Client: A phenylalanine on one of the target's loops stands out at this site, touching several binder side chains at once. The target is the transcriptional repressor NrdR from Chloroflexota, possibly just one domain of it.

Target sequence: MNCPECNNDSNKVIESRESSNSIRRRRECISCNERFTTYEKIHITSITVVKRDWSKQDFSIEKLERSIRIACAKRPINDLDISKLILDVEKEVNSLNQANVESKKIGEIVINKLKKLDDVSYIRFASVYKDFKNLSYFEDELNDLSKK

Starting minibinder, 69 residues: GDMTDEELEKMLDKVFEELPKRSPEEVEEIVERVELILEIWDFFIADFSEEIKEKRRKIKEKALEILNQ

Co-folded model of the target and the binder:
Amino acid sequence: MNCPECNNDSNKVIESRESSNSIRRRRECISCNERFTTYEKIHITSITVVKRDWSKQDFSIEKLERSIRIACAKRPINDLDISKLILDVEKEVNSLNQANVESKKIGEIVINKLKKLDDVSYIRFASVYKDFKNLSYFEDELNDLSKK
Amino acid sequence: GDMTDEELEKMLDKVFEELPKRSPEEVEEIVERVELILEIWDFFIADFSEEIKEKRRKIKEKALEILNQ
């Protein structure tokens, strides 16, 4: 850890403060007495999604991206905004600092971000995500799209 | 309560039966919605059974046949 002023790699911790996902440390450079703040987080290299049936699968942002982009299909949304949303979802999932994450938690993250991005895309995703219980709902959508 | 594997299989069977009766534009829309349902299912609900994987494959194949006519 190098001092931002003199680049010396020796310092002492003068204060530590924990939060749920990180440790904030106030440090003092041994060489120049410059004080600076560092944040420490556990790096989780792979995250497992726990599905509603309790089965487990590696978190794949690529799989989630496919469903999000299908929900956004034919909408006037900048591709960079969709890509940013996907990165923000991955970032927020990682910030939970958990090796096993319930799919419900990820779904809440996605739903909340889609709602801010585009109402129609949000409705497409949410109607499927929230309403798997109701087969007649899907059948009605199929009939609405396909007949006439 | 989530939809069971059997209920999802029944839905996919209905889709497969309906595809030949639809215009190419309707087929594209139906397949897009089916794929959204299946991608959300796979990510959030459960792994696909081998039967669901096979039915998904058949729907994609049938849709391609119709769209390439």
């Amino acid at each position: 850890m190098n001092c931002p002023e003199c680049n010396n790699d020796s310092n002492k911790v003068i204060e530590s403060r924990e939060s749920s996902n990180s440790i904030r440390r106030r440090r003092e450079c041994i060489s120049c007495n410059e004080r600076f703040t560092t944040y420490e987080k556990i790096h989780i290299t792979s995250i497992t999604v726990v599905k509603r049936d309790w089965s487990k699968q590696d978190f794949s942002i690529e799989k989630l991206e496919r469903s999000i982009r299908i929900a956004c299909a034919k909408r006037p949304i900048n591709d960079l905004d969709i890509s940013k949303l996907i990165l923000d979802v991955e970032k927020e999932v990682n910030s939970l600092n958990q090796a096993n994450v319930e799919s419900k938690k990820i779904g809440e993250i996605v739903i909340n971000k889609l709602k801010k991005l585009d109402d129609v895309s949000y409705i497409r995703f949410a109607s499927v995500y929230k309403d798997f219980k109701n087969l007649s709902y899907f059948e009605d959508e199929l009939n609405d799209l396909s007949k006439k | 309560g989530d939809m069971t594997d059997e209920e999802l299989e029944k839905m996919l069977d209905k889709v497969f039966e309906e595809l030949p009766k639809r215009s190419p534009e309707e087929v594209e829309e139906i397949v897009e919605r089916v794929e959204l349902i299946l991608e959300i299912w796979d990510f959030f609900i459960a792994d696909f059974s081998e039967e669901i994987k096979e039915k998904r494959r058949k729907i994609k194949e049938k849709a391609l046949e119709i769209l390439n006519q």

Consultant: That is the target's Phe132, met by the binder's Met3, Ile40, Trp41 and Ile45. All structures and outcomes here are computed, with each effect judged from a model's assessment of the interface and nothing measured in a lab. The baseline is the best design so far.

Client: What happens with Arg22Lys, Asp42Asn, Phe43Tyr and Phe44Ile in the binder?

Consultant: Predicted affinity is far lower, and the model cannot place the binder reliably. In the baseline, binder Arg22 only grazes the target, Asp42 pairs with target Lys51 and Lys63, and both phenylalanines sit against hydrophobic residues, including target Leu64 and Ile106. No single mutation can be blamed.

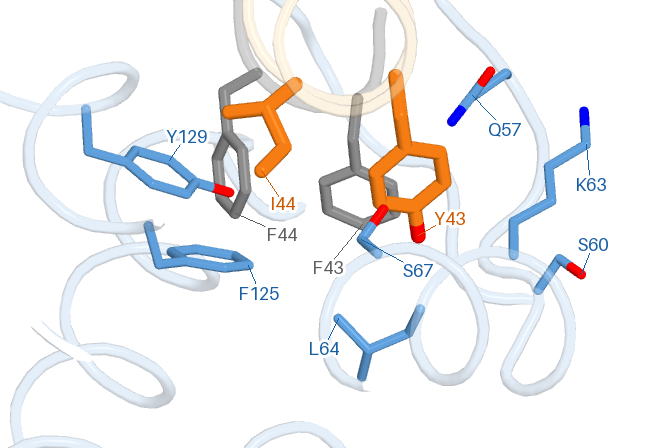
Phe44Ile and Phe43Tyr near target Lys63, Leu64, Phe125 and Tyr129, with old side chains gray, new ones orange and target residues blue. The close-ups each come from a single predicted structure, whose polar contacts are dashed; the discussion ignores those that don't recur across predictions.

Client: And Trp41Tyr, in the binder's second helix?

Consultant: It comes out ahead in the prediction and becomes the baseline. Both rings rest against target Phe132. The smaller one may fit more comfortably, though the contacts alone don't explain the gain.

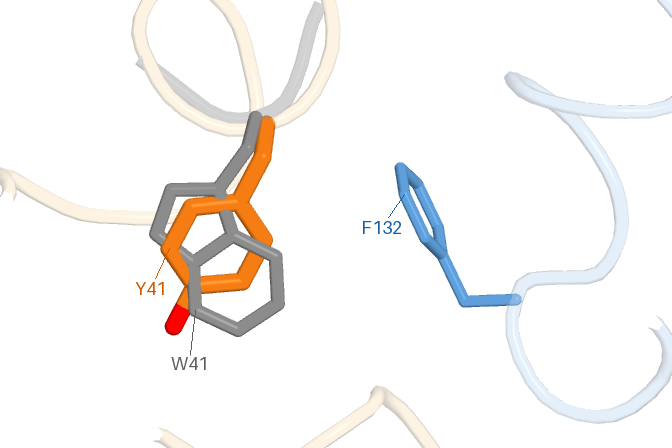
Trp41Tyr beside target Phe132.

Client: What about Arg33Glu with Lys60Arg?

Consultant: Predicted affinity is higher, so both carry forward. Binder position 33, in the second helix, keeps touching target Phe138 and gains a salt bridge to target Arg124, as does binder Glu32. Position 60 has no lasting contact either way. Putting an acid near Arg124 is the plausible cause, but neither mutation appears alone.

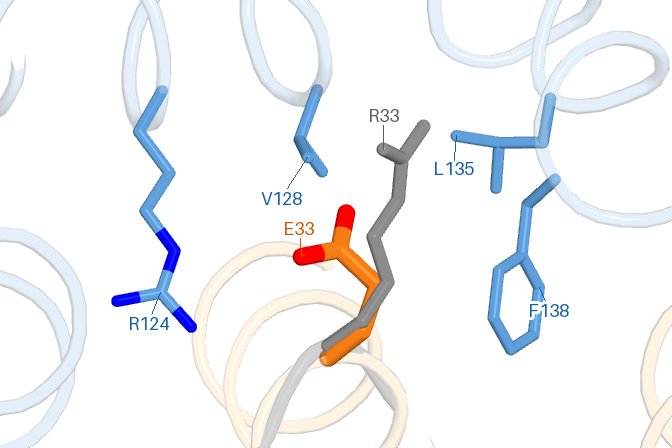
Arg33Glu with target Arg124, Val128, Leu135 and Phe138.

Client: How does Phe48Leu fare?

Consultant: The prediction is about level, so the baseline stays. Neither side chain at this binder loop position keeps contact with the target.

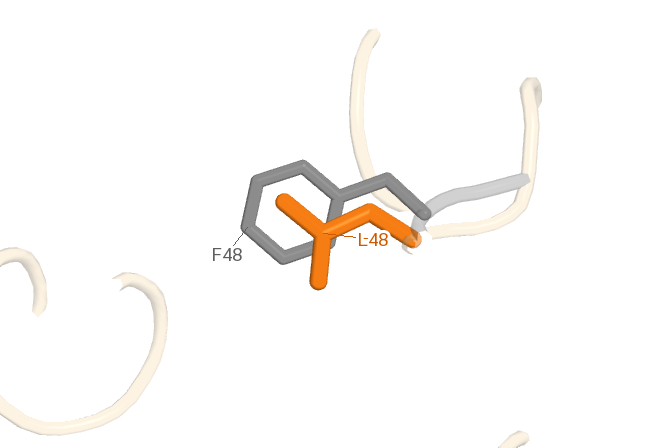
Phe48Leu, with no target residue close enough to draw.

Client: And Ile52Leu?

Consultant: Predicted affinity is essentially unchanged, and the mutation is dropped. It swaps similar side chains in the binder's third helix, neither engaging the target.

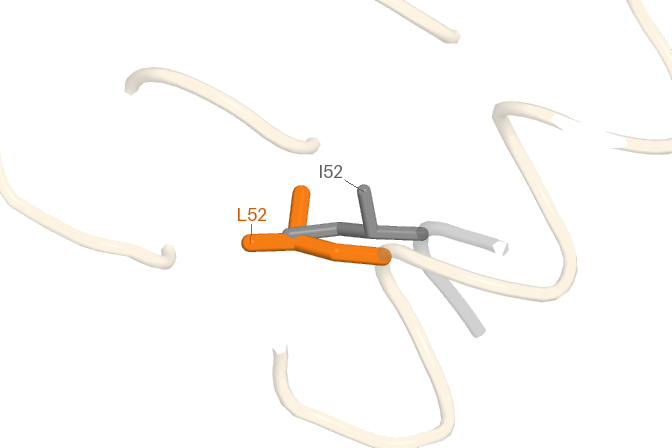
Ile52Leu, with no target residue near enough to show.

Client: Suppose we combine Glu39Ala and Leu64Glu.

Consultant: That ties with the baseline in the prediction and isn't kept. In the second helix, binder Ala39 still touches target Ser67 but gives up the glutamate's salt bridge to Arg66, suggesting that bridge is dispensable. Binder position 64 stays off the interface.

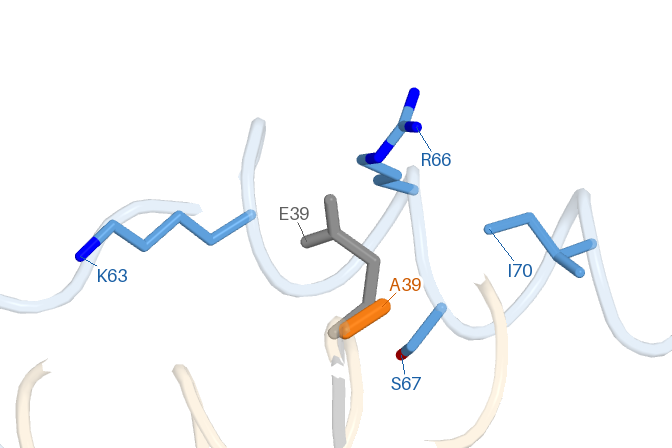
Glu39Ala with target Lys63, Arg66, Ser67 and Ile70.

Client: What about Lys10Glu with Ile52Leu?

Consultant: Predicted affinity holds about steady, as does the baseline. Neither position maintains a target contact, even with the charge reversed in the binder's first helix.

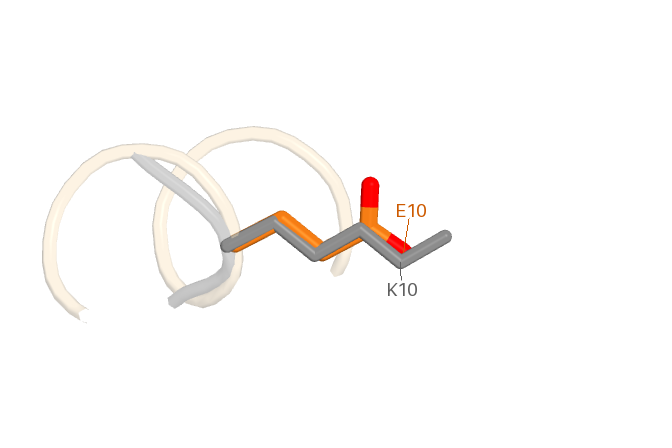
Lys10Glu, with no target residue within drawing range.

Client: How about Asp5Ser, Lys10Glu, Glu39Ala and Phe43Met?

Consultant: This mutant comes out ahead in the prediction, and all four mutations join the baseline. Binder positions 5 and 10 remain off the interface, and Ala39 touches target Arg66 and Ser67 without a salt bridge. Met43, in the second helix, keeps the ring's contacts with target Phe59, Lys63, Leu64 and Ile106, though not Val49. Binder Leu36 gains target Ala71, and binder Phe44 gains Ile106, each also losing a contact. Flexible methionine might let the helix settle differently, but the credit belongs to the group.

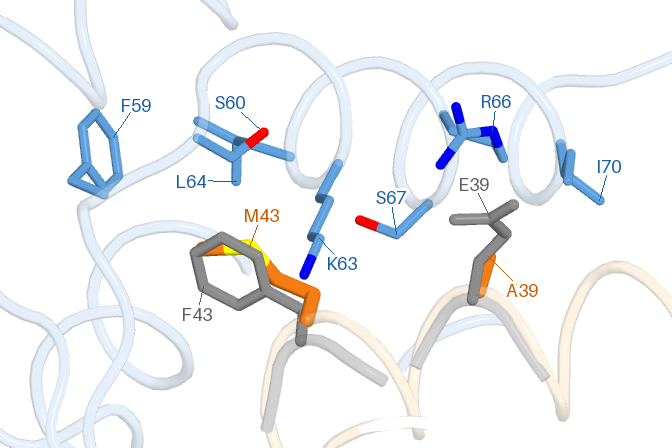
Phe43Met and Glu39Ala with target Phe59, Lys63, Leu64, Arg66 and Ser67.

Client: What does Tyr41Ile do?

Consultant: Predicted affinity is lower, so tyrosine stays. Isoleucine still reaches target Phe132, but binder Ile37 loses hold of it. A flat ring probably supports this cluster better than a branched side chain.

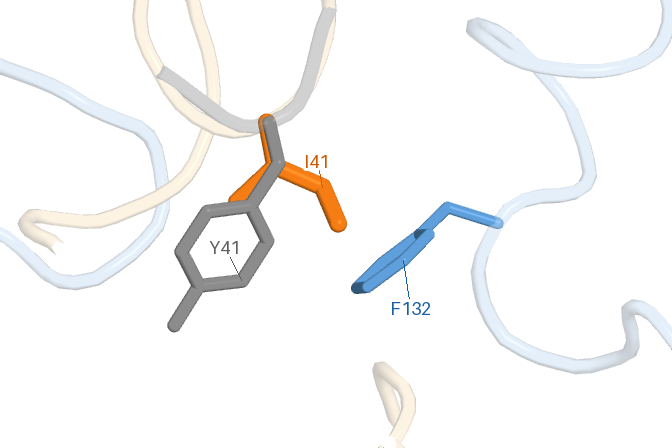
Tyr41Ile beside target Phe132.

Client: And Arg22Leu, Leu36Met, Asp42Thr and Ile45Tyr together?

Consultant: They fall far behind in the prediction and are discarded. Binder Leu22 cannot make the arginine's hydrogen bonds to the backbone of target Glu141 and Leu142. Met36 loses target Ala71 and Val128, and Thr42 loses the salt bridge to target Lys63. Tyr45 forms new hydrogen bonds but gives up the backbone pairing with target Arg52 and Asp53. Any of these could contribute.

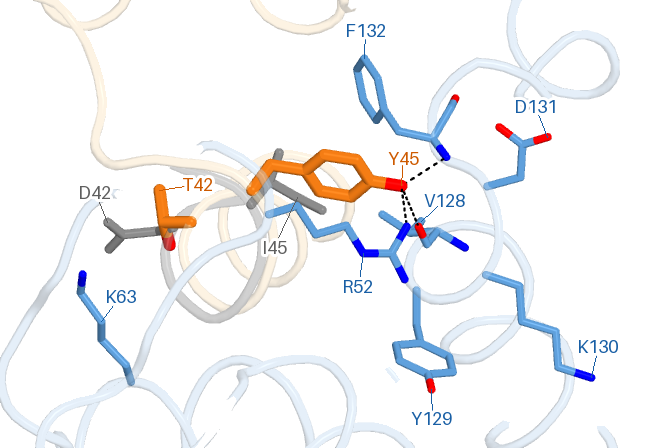
Ile45Tyr and Asp42Thr with target Arg52, Lys63, Tyr129 and Phe132.

Client: What about Ile40His with Tyr41Val?

Consultant: Predicted affinity is much lower, and neither is kept. Binder His40 stays against target Phe125, Val128 and Tyr129 but loses Phe132, which Val41 still touches. A polar ring likely suits this greasy patch poorly, although losing the tyrosine may also matter.

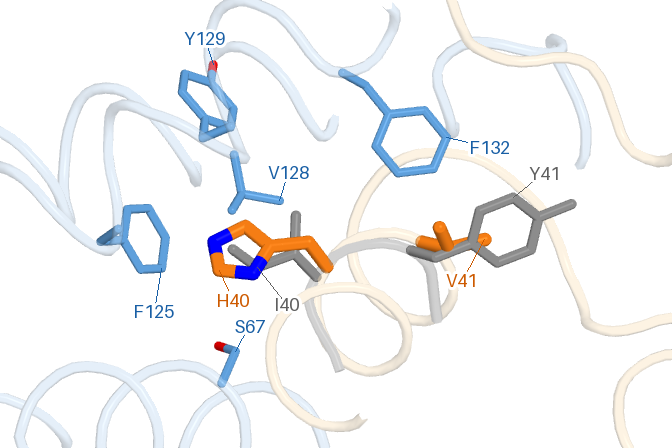
Ile40His and Tyr41Val with target Phe125, Val128, Tyr129 and Phe132.

Client: Consider Glu29Lys, Glu33Arg, Met43Phe and Ala46Arg.

Consultant: The prediction shows no real difference, so the baseline stands. Binder Arg33 trades a hydrogen bond to target Tyr137 for one to Ser127 and a salt bridge to Glu141. Binder Arg46 pairs with target Asp53, and Phe43 keeps the methionine's partners. Meanwhile binder Lys29 nears target Lys148, a like charge, and binder Glu32 loses its bridge to Arg124. Gains and losses may cancel.

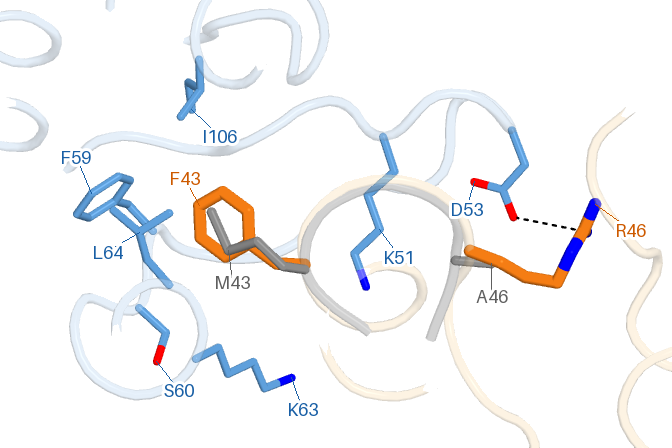
Met43Phe and Ala46Arg with target Lys51, Asp53, Phe59, Leu64 and Ile106.

Client: And Leu36Phe with Met43Phe?

Consultant: The pair comes out behind in the prediction and is set aside. Binder Phe36 adds target Ser67 and Phe125 to the leucine's contacts, while position 43 keeps its partners. However, binder Ile37 loses target Val128, and Ala39 loses Arg66. The extra bulk may crowd the second helix, though neither mutation is isolated.

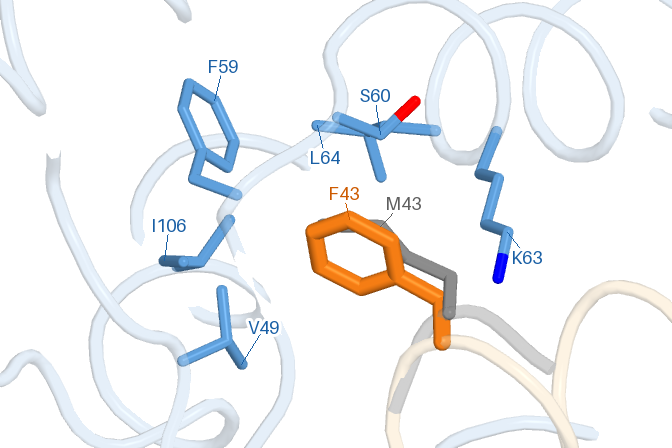
Met43Phe with target Val49, Phe59, Lys63, Leu64 and Ile106.

Client: What does Phe44Ile do alone?

Consultant: Predicted affinity is far lower, so phenylalanine stays. Near the end of the binder's second helix, isoleucine keeps the backbone hydrogen bonds to target Arg52 and Ser103 but no longer reaches Ile106, Gly107 or Phe125. Binder Met43 also slips off target Phe59 and Lys63. The ring apparently fills a pocket that the shorter side chain cannot.

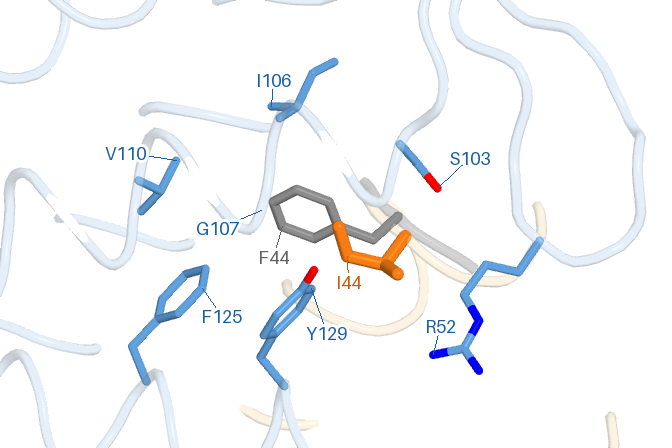
Phe44Ile with target Ser103, Ile106, Gly107, Phe125 and Tyr129.

Client: How do Met3Ser, Ala39Thr, Tyr41Met and Ile45Trp fare?

Consultant: They land well behind in the prediction, by a large margin, and are dropped. Binder Ser3 loses the methionine's contacts with target Phe132 and Leu135, and Trp45 loses the backbone pairing with target Arg52. Met41 still touches Phe132, while Thr39 adds target Ile70. Changing three of Phe132's partners at once may disrupt that cluster.

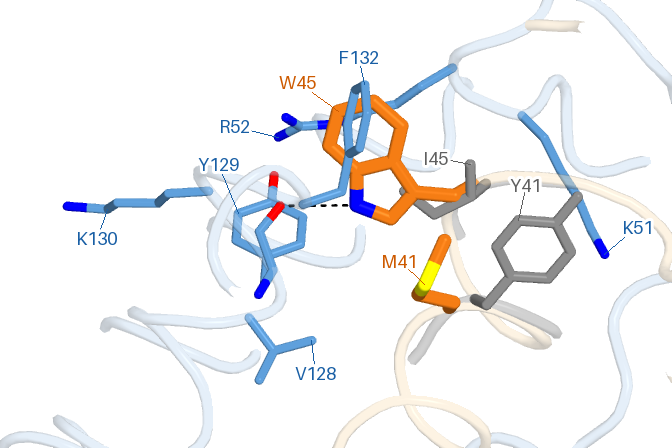
Ile45Trp and Tyr41Met with target Arg52, Tyr129 and Phe132.

Client: And Arg22Val with Phe44Leu?

Consultant: Predicted affinity is again much lower, leaving the baseline in place. Binder Val22 replaces hydrogen bonds to the target's backbone with contacts to its Leu145 and Ser146. Binder Leu44, like isoleucine, misses target Ile106, Gly107 and Phe125. That points to the underfilled pocket, though position 22 may contribute.

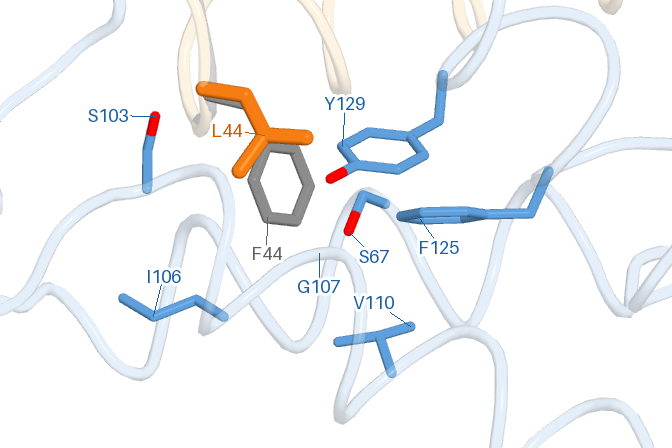
Phe44Leu with target Ser103, Ile106, Gly107, Phe125 and Tyr129.

Client: What about Glu32Asp with Met43His?

Consultant: The prediction puts this mutant far behind, and it isn't kept. Binder Asp32 moves its salt bridge from target Arg124 to Lys74. Binder His43 retains target Phe59, Lys63 and Leu64 but loses Ile106. Histidine may be too polar for a spot that accepts methionine and phenylalanine, but the shorter acid could share the blame.

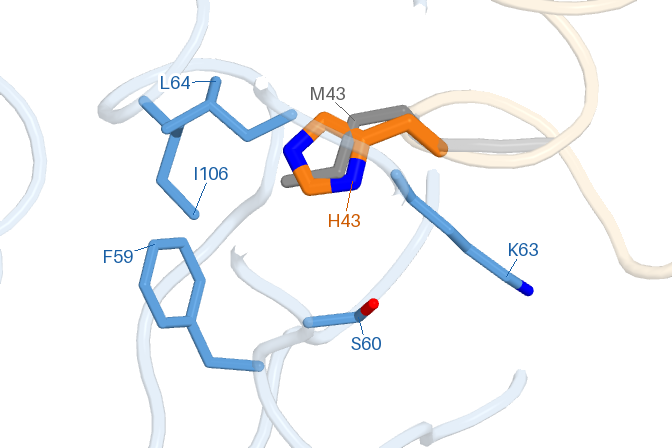
Met43His with target Phe59, Lys63, Leu64 and Ile106.

Client: Suppose we take Asp2Arg, Glu26Arg, Leu36Ile and Ala46Met.

Consultant: Predicted affinity is lower, so none carries forward. Binder Arg2 puts a like charge beside target Arg52, where there was a salt bridge. Binder Ile36 keeps target Ile70 but loses Ala71, Arg124 and Val128. Position 26 remains peripheral, and Met46 still touches target Asp53. Repulsion and thinner packing are both plausible causes.

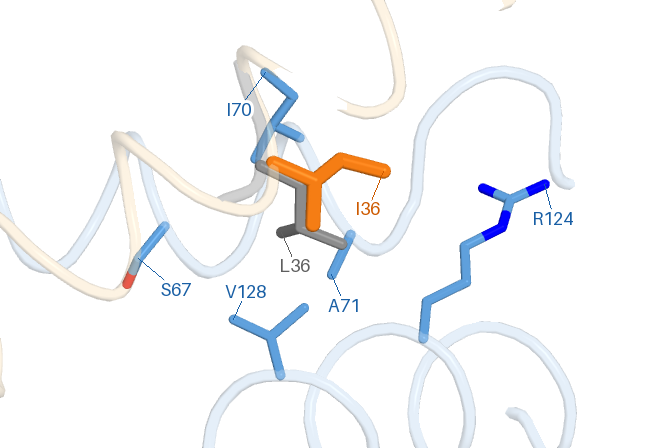
Leu36Ile with target Ile70, Ala71, Arg124 and Val128.

Client: And Asp2Glu, Lys14Pro, Glu28Lys and Ala46Trp?

Consultant: These come out far behind in the prediction and are discarded. Binder Glu2 touches target Arg52 without the salt bridge, and Pro14 loses the lysine's bridge to target Glu139. Lys28 gives up a faint contact with target Lys74, while Trp46 stays against Asp53. Proline may also distort the binder's first helix, but the effects can't be separated.

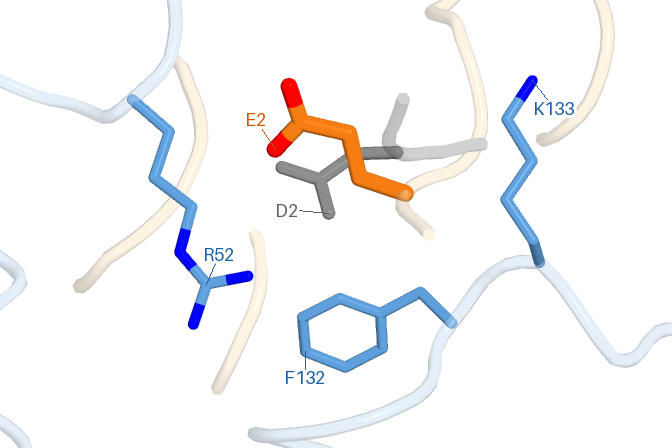
Asp2Glu with target Arg52, Phe132 and Lys133.

Client: Which design is best overall?

Consultant: The one carrying Asp5Ser, Lys10Glu, Arg33Glu, Glu39Ala, Trp41Tyr, Phe43Met and Lys60Arg. Its predicted affinity is far higher than the start's, and its interface is modelled with confidence.

Its sequence: GDMTSEELEEMLDKVFEELPKRSPEEVEEIVEEVELILAIYDMFIADFSEEIKEKRRKIREKALEILNQ

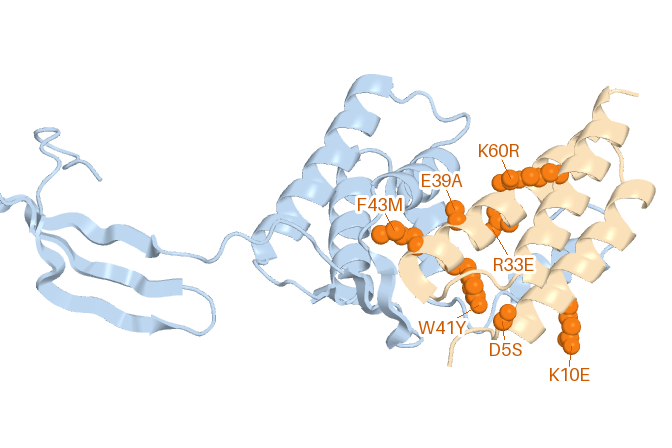
The whole final complex, with the target pale blue, the binder pale orange and side chains that differ from the start as orange spheres.

Client: So what does this target want from a binder?

Consultant: The predictions favor a hydrophobic second helix with well-matched shapes. The clearest preferences are phenylalanine at binder position 44, in the pocket of target Ile106, Gly107, Phe125 and Tyr129, and a ring at 41, preferably tyrosine, against target Phe132. Evidence from combined mutations supports methionine or phenylalanine at 43, leucine at 36, isoleucine at 40 and 45, and methionine at 3.

Around that core, the favored design places binder Asp2 by target Arg52, Glu32 by Arg124, Asp42 by Lys63 and Lys14 by Glu139, with binder Arg22 bonding to the target's backbone. Positions 10, 39, 48, 52 and 64 appear tolerant. The predictions argue against shrinking Phe44 or removing the ring at 41 and, less directly, against histidine in the hydrophobic patches, bulky rings at 36 or 45, a positive charge beside target Arg52, and proline in the binder's first helix.